# Side-chain changes in a minibinder against ZapB

The target was cell division protein ZapB from a Nitrospinota bacterium.

Target sequence: MESRVMELSAKVEKLSRELTSTAKENARLRRLLASAEAMIKDISSGTHSGNGATGVRELTGQVEKLRHERKIIREKVSKMALMLEKVYRK

Starting minibinder: PPSPAEMTGEELEEMILLMRARELAEFAIRYARNARRQLRREARRIERRGGRSPMDRALLRAIRRLIRRTRRLERAAKELREAAR

Predicted structure:
Amino acid sequence: MESRVMELSAKVEKLSRELTSTAKENARLRRLLASAEAMIKDISSGTHSGNGATGVRELTGQVEKLRHERKIIREKVSKMALMLEKVYRK
Amino acid sequence: PPSPAEMTGEELEEMILLMRARELAEFAIRYARNARRQLRREARRIERRGGRSPMDRALLRAIRRLIRRTRRLERAAKELREAAR
């Protein structure tokens, strides 16, 4: 139990760091992609509603989805951390 | 597995811990694969529009870097899944 719990805790911590960092970077990249799309729309002038507007709406929706995913990730990581803390406390 | 009524408190605690660890690992695997799939789609989108501007090249580099990070994430998740059996 103790040795296994310590190994598990180390791997949870590693995974939690990688998951949180990856989600943060993904959200940042999606914002950059949205900014790039907006710039392309401005340069093109007369952006077609089907092309430019659709691309910006799609990227905006992706950013909102990623914000929700980051919330879910934070909840799962926190729940696991609390559970491990209980086991260690004994 | 034995029923909860037949388990010691310690055995139940361990089983729940392992179950939660496997759940987190499986979530992280799905997240990494989904994120990587979406990143590949965005890379193809940039390449289809030419992909030659300094901005596009920087975006492609950032996408490739993040794809590598999703692989590292998936590996960490698989390691946890193994540790949790």

All structures and binding effects here are model predictions, not laboratory findings.

## 1. Binder position 77

With valine in place of Ala77, the complex was predicted to bind far more weakly than the starting design, which remained the running best. Ala77, on the binder's second helix, had rested against target Leu15. The mutant could not be placed reliably on the target, suggesting too little room for a branched side chain.

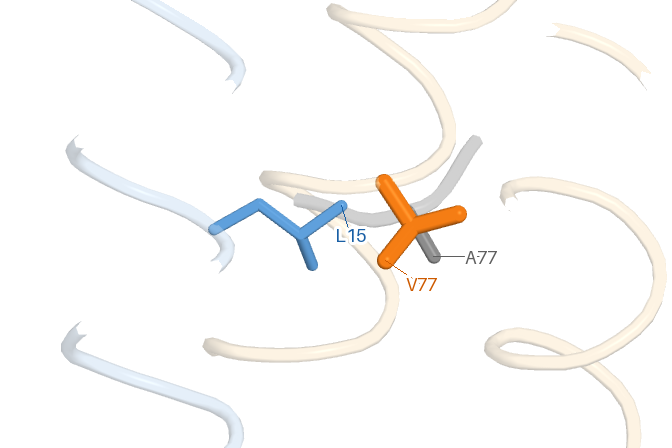
Valine in place of Ala77 near target Leu15, with the old side chain gray, the new one orange and target residues blue. In every panel, a dashed line is a polar contact in that particular model; some don't hold up in repeat predictions, and the text doesn't count them.

## 2. Binder position 63

For methionine in place of Ile63, the computed binding verdict was steady, and isoleucine stayed. The longer side chain kept the contact with target Leu29 and reached Leu33. Meanwhile, binder Glu42 lost touch with target Leu33, and binder Arg49 with target Ile40, perhaps cancelling the gain.

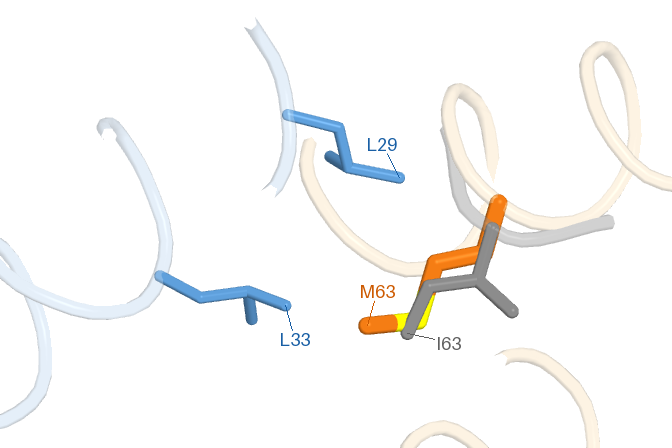
Methionine in place of Ile63, with target Leu29 and Leu33.

## 3. Binder positions 25 and 27

Leucine in place of Ala25 and tyrosine in place of Phe27 made predicted binding much weaker, and both were dropped. On the first helix, Ala25 had only grazed target Leu15, while Phe27 lay against target Leu19, Ile72, Ile73 and Lys76. Both changes added bulk, but with no dependable model of the complex, neither could be singled out.

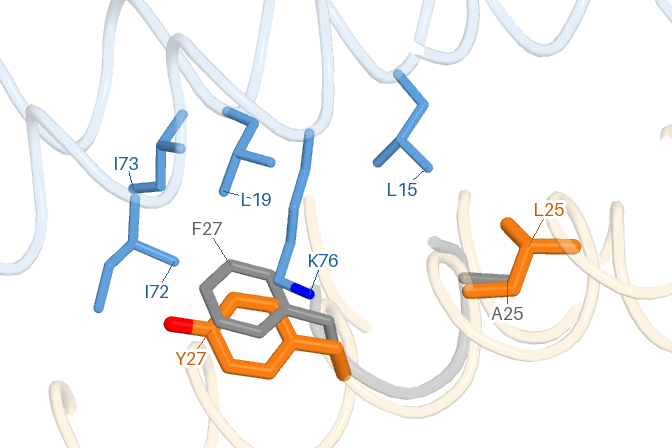
Leucine in place of Ala25 and tyrosine in place of Phe27, overlaid on the earlier pose near target Leu15, Leu19, Ile72, Ile73 and Lys76.

## 4. Binder position 77

Given leucine in place of Ala77, the binder was expected to bind far less strongly, so alanine stayed. As with valine, no trustworthy arrangement emerged. Both replacements were hydrophobic, pointing to size as the likely problem beside target Leu15.

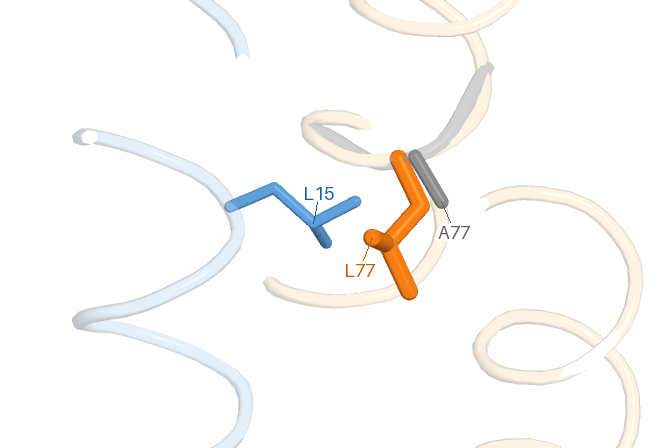
Leucine in place of Ala77, overlaid on the earlier pose beside target Leu15.

## 5. Binder positions 14 and 66

There was reason to expect weaker binding from aspartate in place of Glu14 and arginine in place of Leu66, and neither was kept. The shorter Asp14 still touched target Met1 but lost the salt bridge to Arg4. Arg66 formed a bridge with target Glu25 but gave up leucine's contact with Asn26, and binder Arg69 lost its bridge to target Glu18. The new charge pair apparently did not repay these losses.

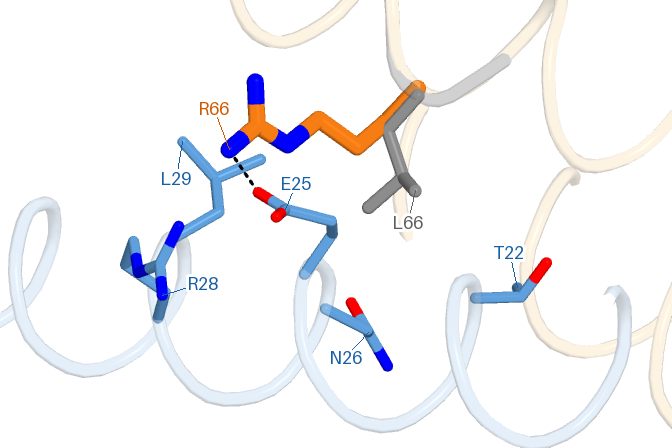
Arginine in place of Leu66, with target Glu25, Asn26 and Leu29.

## 6. Binder position 42

The mutant with glutamine in place of Glu42 was modelled as binding about as tightly as the running best, and was not adopted. Neutral glutamine kept the contact with target Leu33 but lost the salt bridge to Arg30, which therefore seemed to contribute little.

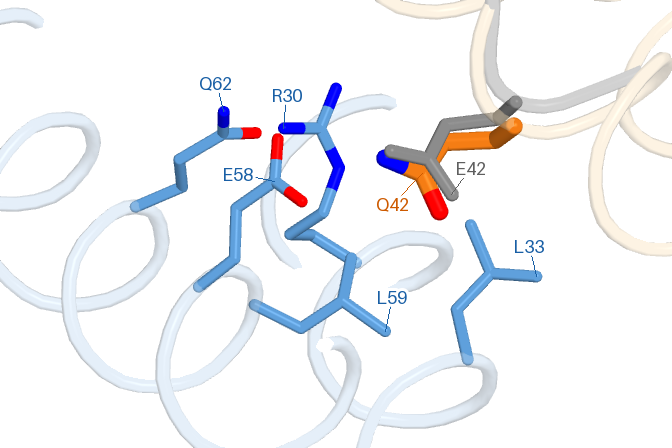
Glutamine in place of Glu42, with target Arg30 and Leu33.

## 7. Binder positions 27 and 85

With tyrosine in place of Phe27 and glutamine in place of Arg85, predicted binding was essentially unchanged, as was the running best. Tyrosine preserved the ring's contacts with target Leu19, Ile72, Ile73 and Lys76. The terminal Gln85 made a backbone hydrogen bond with target Arg4, which arginine had only brushed. Since tyrosine was tolerated here, Leu25 became the likelier cause of mutant 3's loss.

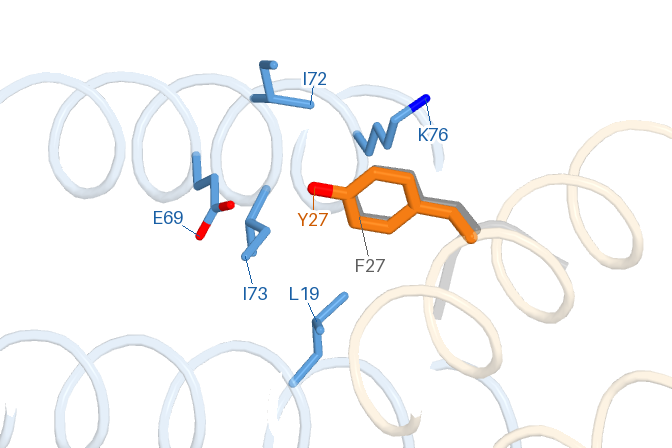
Tyrosine in place of Phe27, with target Leu19, Ile72, Ile73 and Lys76.

## 8. Binder positions 21 and 41

For histidine in place of Ala21 and leucine in place of Arg41, the computed verdict was much worse binding, and both were discarded. The mutant had no reliable docked structure. Ala21 had touched target Leu8, whereas Arg41 had no consistent target partner. A polar ring crowding a hydrophobic site was thus the more plausible, though unproven, explanation.

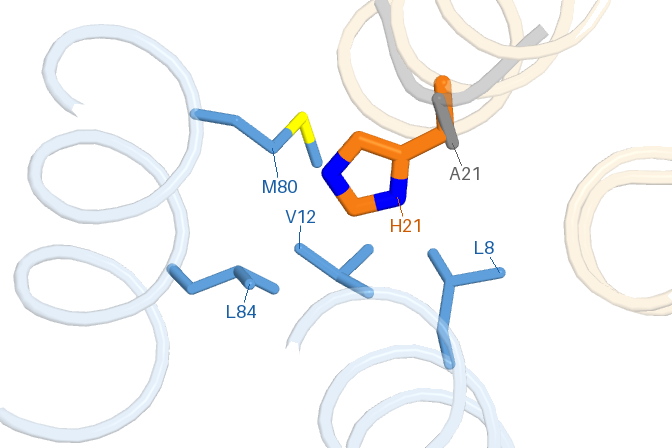
Histidine in place of Ala21, overlaid on the earlier pose near target Leu8, Val12, Met80 and Leu84.

## 9. Binder positions 13 and 38

Alanine in place of Glu13 and valine in place of Gln38 made predicted binding stronger, and this mutant became the running best. Position 13 stayed peripheral, skimming target Val87 instead of Lys86. Val38 replaced a hydrogen bond to target Arg30 with nonpolar contact against that residue. Binder Ala62 also met target Leu29, while binder Glu42 lost its bridge to target Arg30. Closer packing may have outweighed the polar bonds, but neither change was tested alone.

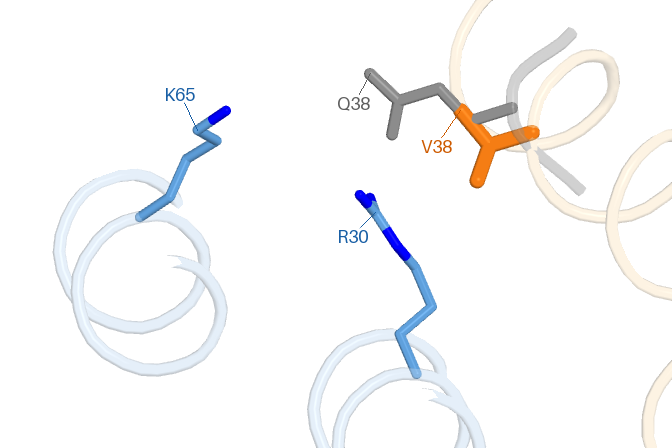
Valine in place of Gln38, with target Arg30 and Lys65.

## 10. Binder positions 45 and 83

Given methionine in place of Arg45 and leucine in place of Ala83, the binder was expected to bind much less strongly, and neither was retained. Methionine lost arginine's salt bridge to target Glu37 and found no lasting partner. Leu83 extended alanine's contact with target Lys11 to Glu7 and Leu8, adding a backbone hydrogen bond with Arg4. However, binder Glu14 left target Met1, and binder Leu24 left target Met80. Either the missing charge or the added bulk could have been responsible.

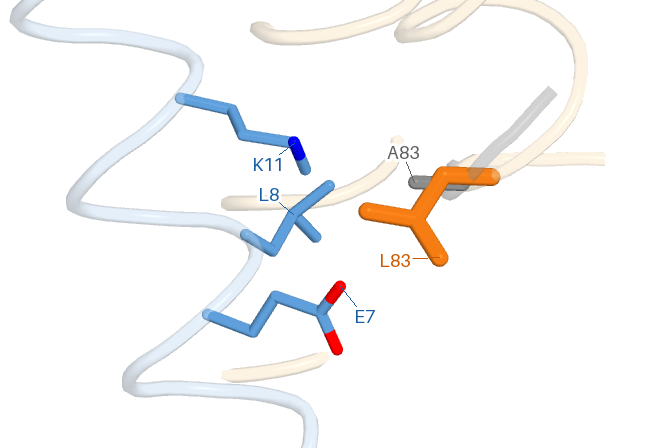
Leucine in place of Ala83 near target Glu7, Leu8 and Lys11, with the old binder overlaid on the new pose.

## 11. Binder position 73

The model gave reason to expect neither stronger nor weaker binding from tyrosine in place of Leu73, so leucine remained. The ring kept target Glu18 and Thr22 as partners and exchanged Leu19 for Leu15. Binder Ala28 lost target Leu15, while binder Glu10 gained target Met1. The contacts seemed redistributed with little net benefit.

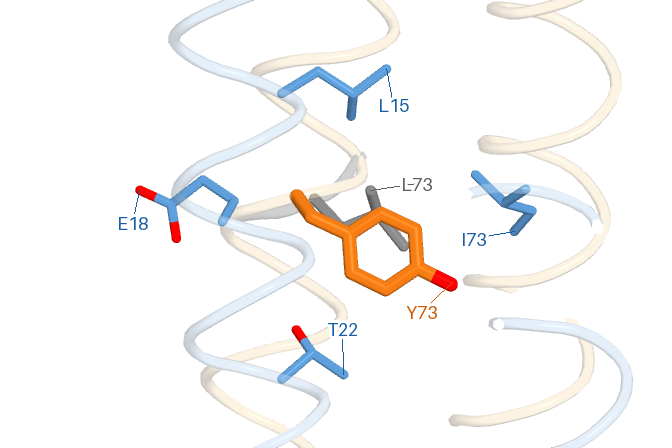
Tyrosine in place of Leu73 near target Leu15, Glu18 and Thr22, with the old binder overlaid on the new pose.

## 12. Binder position 62

The mutant with tryptophan in place of Ala62 was predicted to bind less tightly than the running best, and was set aside. Alanine had touched only target Leu29, and tryptophan also reached Arg28 and Leu32. Yet binder Ile63 lost target Leu29, suggesting that the large ring displaced its neighbour's packing.

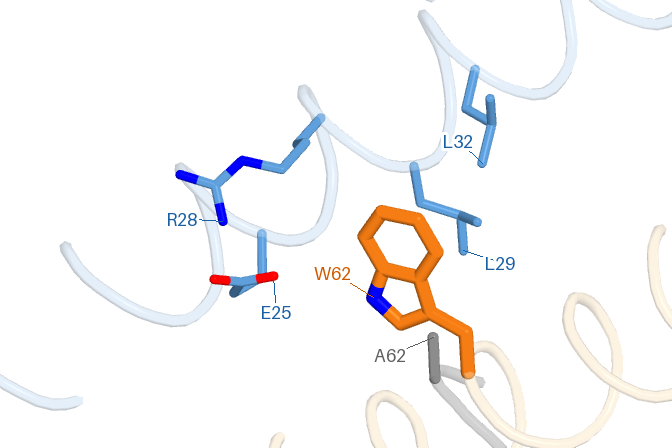
Tryptophan in place of Ala62, with target Arg28, Leu29 and Leu32.

## 13. Binder positions 20 and 45

With leucine in place of Arg20 and glutamate in place of Arg45, predicted binding was severely impaired, and both arginines stayed. No credible complex emerged. Arg20 had lain against target Met80 and Met83, while Arg45 had paired with target Glu37. Reversing that charge could have caused repulsion, although the two changes were not separated.

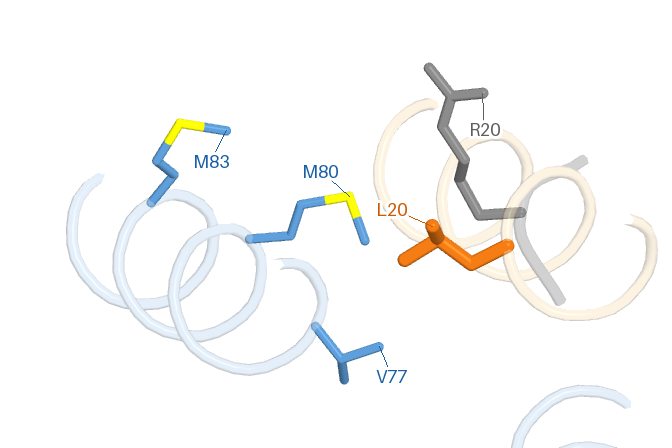
Leucine in place of Arg20, with target Val77, Met80 and Met83.

## 14. Binder position 59

For isoleucine in place of Leu59, the computed binding verdict was improved, and this mutant became the running best, retaining Ala13 and Val38. In the preceding design, leucine had touched target Leu33; isoleucine touched both Leu32 and Leu33. The two side chains are equal in size, so branching nearer the backbone probably fitted this hydrophobic patch better.

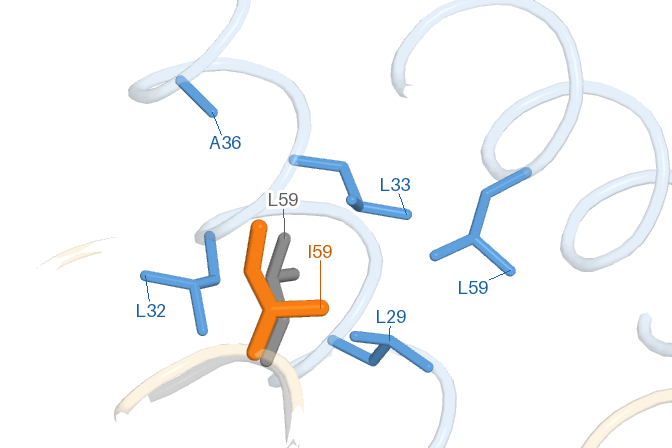
Isoleucine in place of Leu59 near target Leu32 and Leu33, with the old binder overlaid on the new pose.

## 15. Binder positions 14 and 39

Methionine in place of Glu14 and tryptophan in place of Leu39 made predicted binding weaker, and neither was carried forward. Met14 touched target Met1 and Val5 but, like aspartate earlier, lacked the Arg4 salt bridge. Trp39 abandoned target Leu66 for Leu29, Arg30 and Leu33, and hydrogen-bonded to Asn26. Elsewhere, binder Tyr31 lost its hydrogen bond to the backbone of target Leu66, binder Arg45 its bridge to target Glu58, and binder Ile59 its contact with target Leu32. The new contacts seemingly cost more than they supplied.

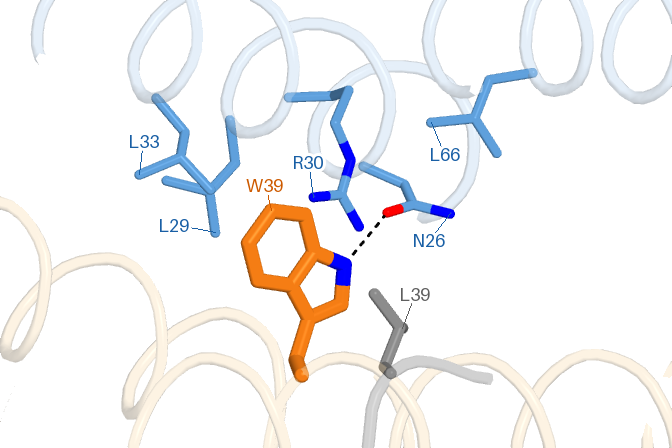
Tryptophan in place of Leu39, with target Asn26, Leu29, Arg30, Leu33 and Leu66.

## 16. Binder positions 42 and 83

Given aspartate in place of Glu42 and phenylalanine in place of Ala83, the binder was expected to bind far less strongly, so both were rejected. Position 42 moved from target Leu59 to Leu33 and formed a salt bridge with Arg30. Phe83 spread beyond target Glu7 to Arg4, Leu8 and Lys11. The binder's first helix gained contact with target Leu19 but lost contacts with Arg4, Lys76 and Met80. As in mutant 10, bulk at position 83 may have disturbed that helix.

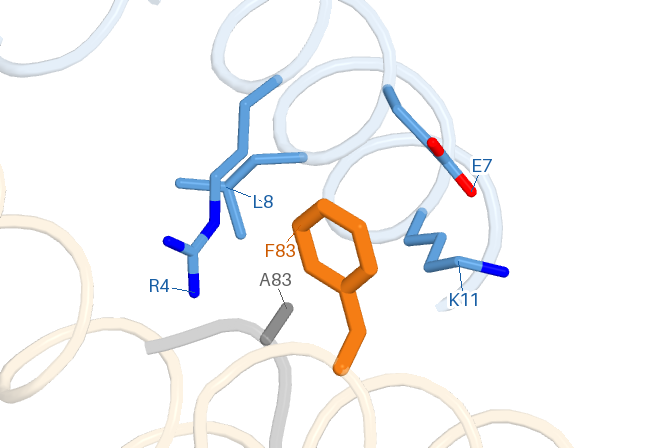
Phenylalanine in place of Ala83, with target Arg4, Glu7, Leu8 and Lys11.

## 17. Binder positions 18 and 59

There was reason to expect much weaker binding from glutamate in place of Leu18 and leucine in place of Ile59, and the running best stood. Glu18 kept leucine's contact with target Arg4 and added a salt bridge, but binder Ala21 and Leu24 lost target Met80 and Lys76, respectively. Leu59 gave up target Leu32, undoing mutant 14. That reversal probably explained part of the loss, and a charge at a formerly nonpolar position may have added to it.

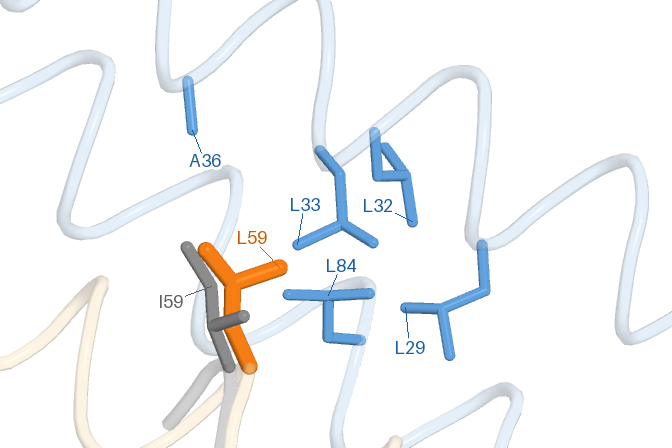
Leucine in place of Ile59 near target Leu32 and Leu33, with the old binder overlaid on the new pose.

## 18. Binder positions 17 and 79

The mutant with glutamate in place of Leu17 and aspartate in place of Glu79 was predicted to bind far less tightly than the running best, and was dropped. Its position on the target was uncertain. Leu17 had nestled among target Leu8, Met80, Met83 and Leu84, a costly place to bury a charge. Glu79 had formed salt bridges with target Lys11 and Lys14, which shorter aspartate might not reach. Either change could have contributed.

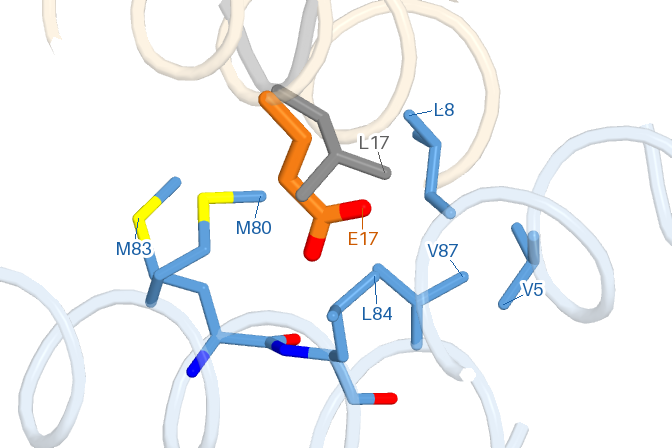
Glutamate in place of Leu17, overlaid on the earlier pose near target Leu8, Met80, Met83 and Leu84.

## What the predictions favored

The overall best was mutant 14, carrying alanine in place of Glu13, valine in place of Gln38 and isoleucine in place of Leu59. Its modelled interface was confident, and its predicted binding far better than the starting design's.

Final minibinder: PPSPAEMTGEELAEMILLMRARELAEFAIRYARNARRVLRREARRIERRGGRSPMDRAILRAIRRLIRRTRRLERAAKELREAAR

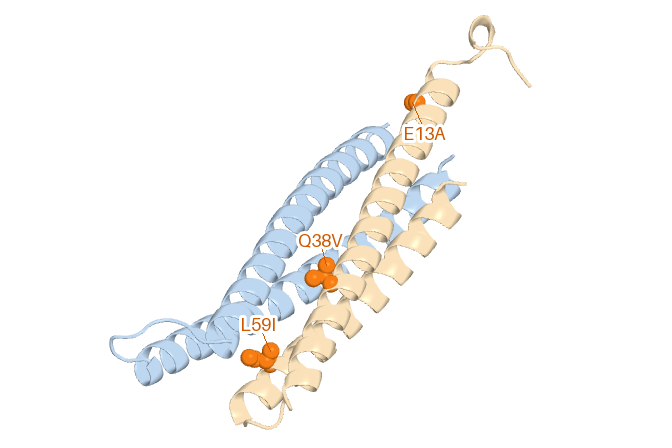
The final complex, with the target pale blue, the binder pale orange and side chains differing from the start as orange spheres.

The predictions favored a snug hydrophobic core along both binder helices. On the first, binder Leu17, Leu24 and Phe27 covered a target surface including Leu8, Leu15, Ile73 and Met80. In the final model, binder Tyr31 and Leu39 met target Leu66, and binder Val38 lay against target Gln62. On the second helix, binder Ile59 fitted target Leu32 and Leu33, while binder Ile63 met target Leu29. Methionine appeared acceptable at binder position 63, as did tyrosine at 27 or 73.

Around this core, the favored design kept long, complementary charged side chains: binder Glu14 for target Arg4, Arg45 for target Glu58, Arg72 for target Glu18, and Glu79 for target Lys11 and Lys14. The charge at binder position 42 seemed dispensable.

The predictions argued against enlarging binder Ala77 or putting tryptophan at 62. Less certainly, because the changes came in pairs, they disfavored bulk at binder positions 21, 25, 39 and 83, and charges at 17, 18 and 66. Extra contacts at one position were a poor guide whenever they came at the expense of the surrounding fit.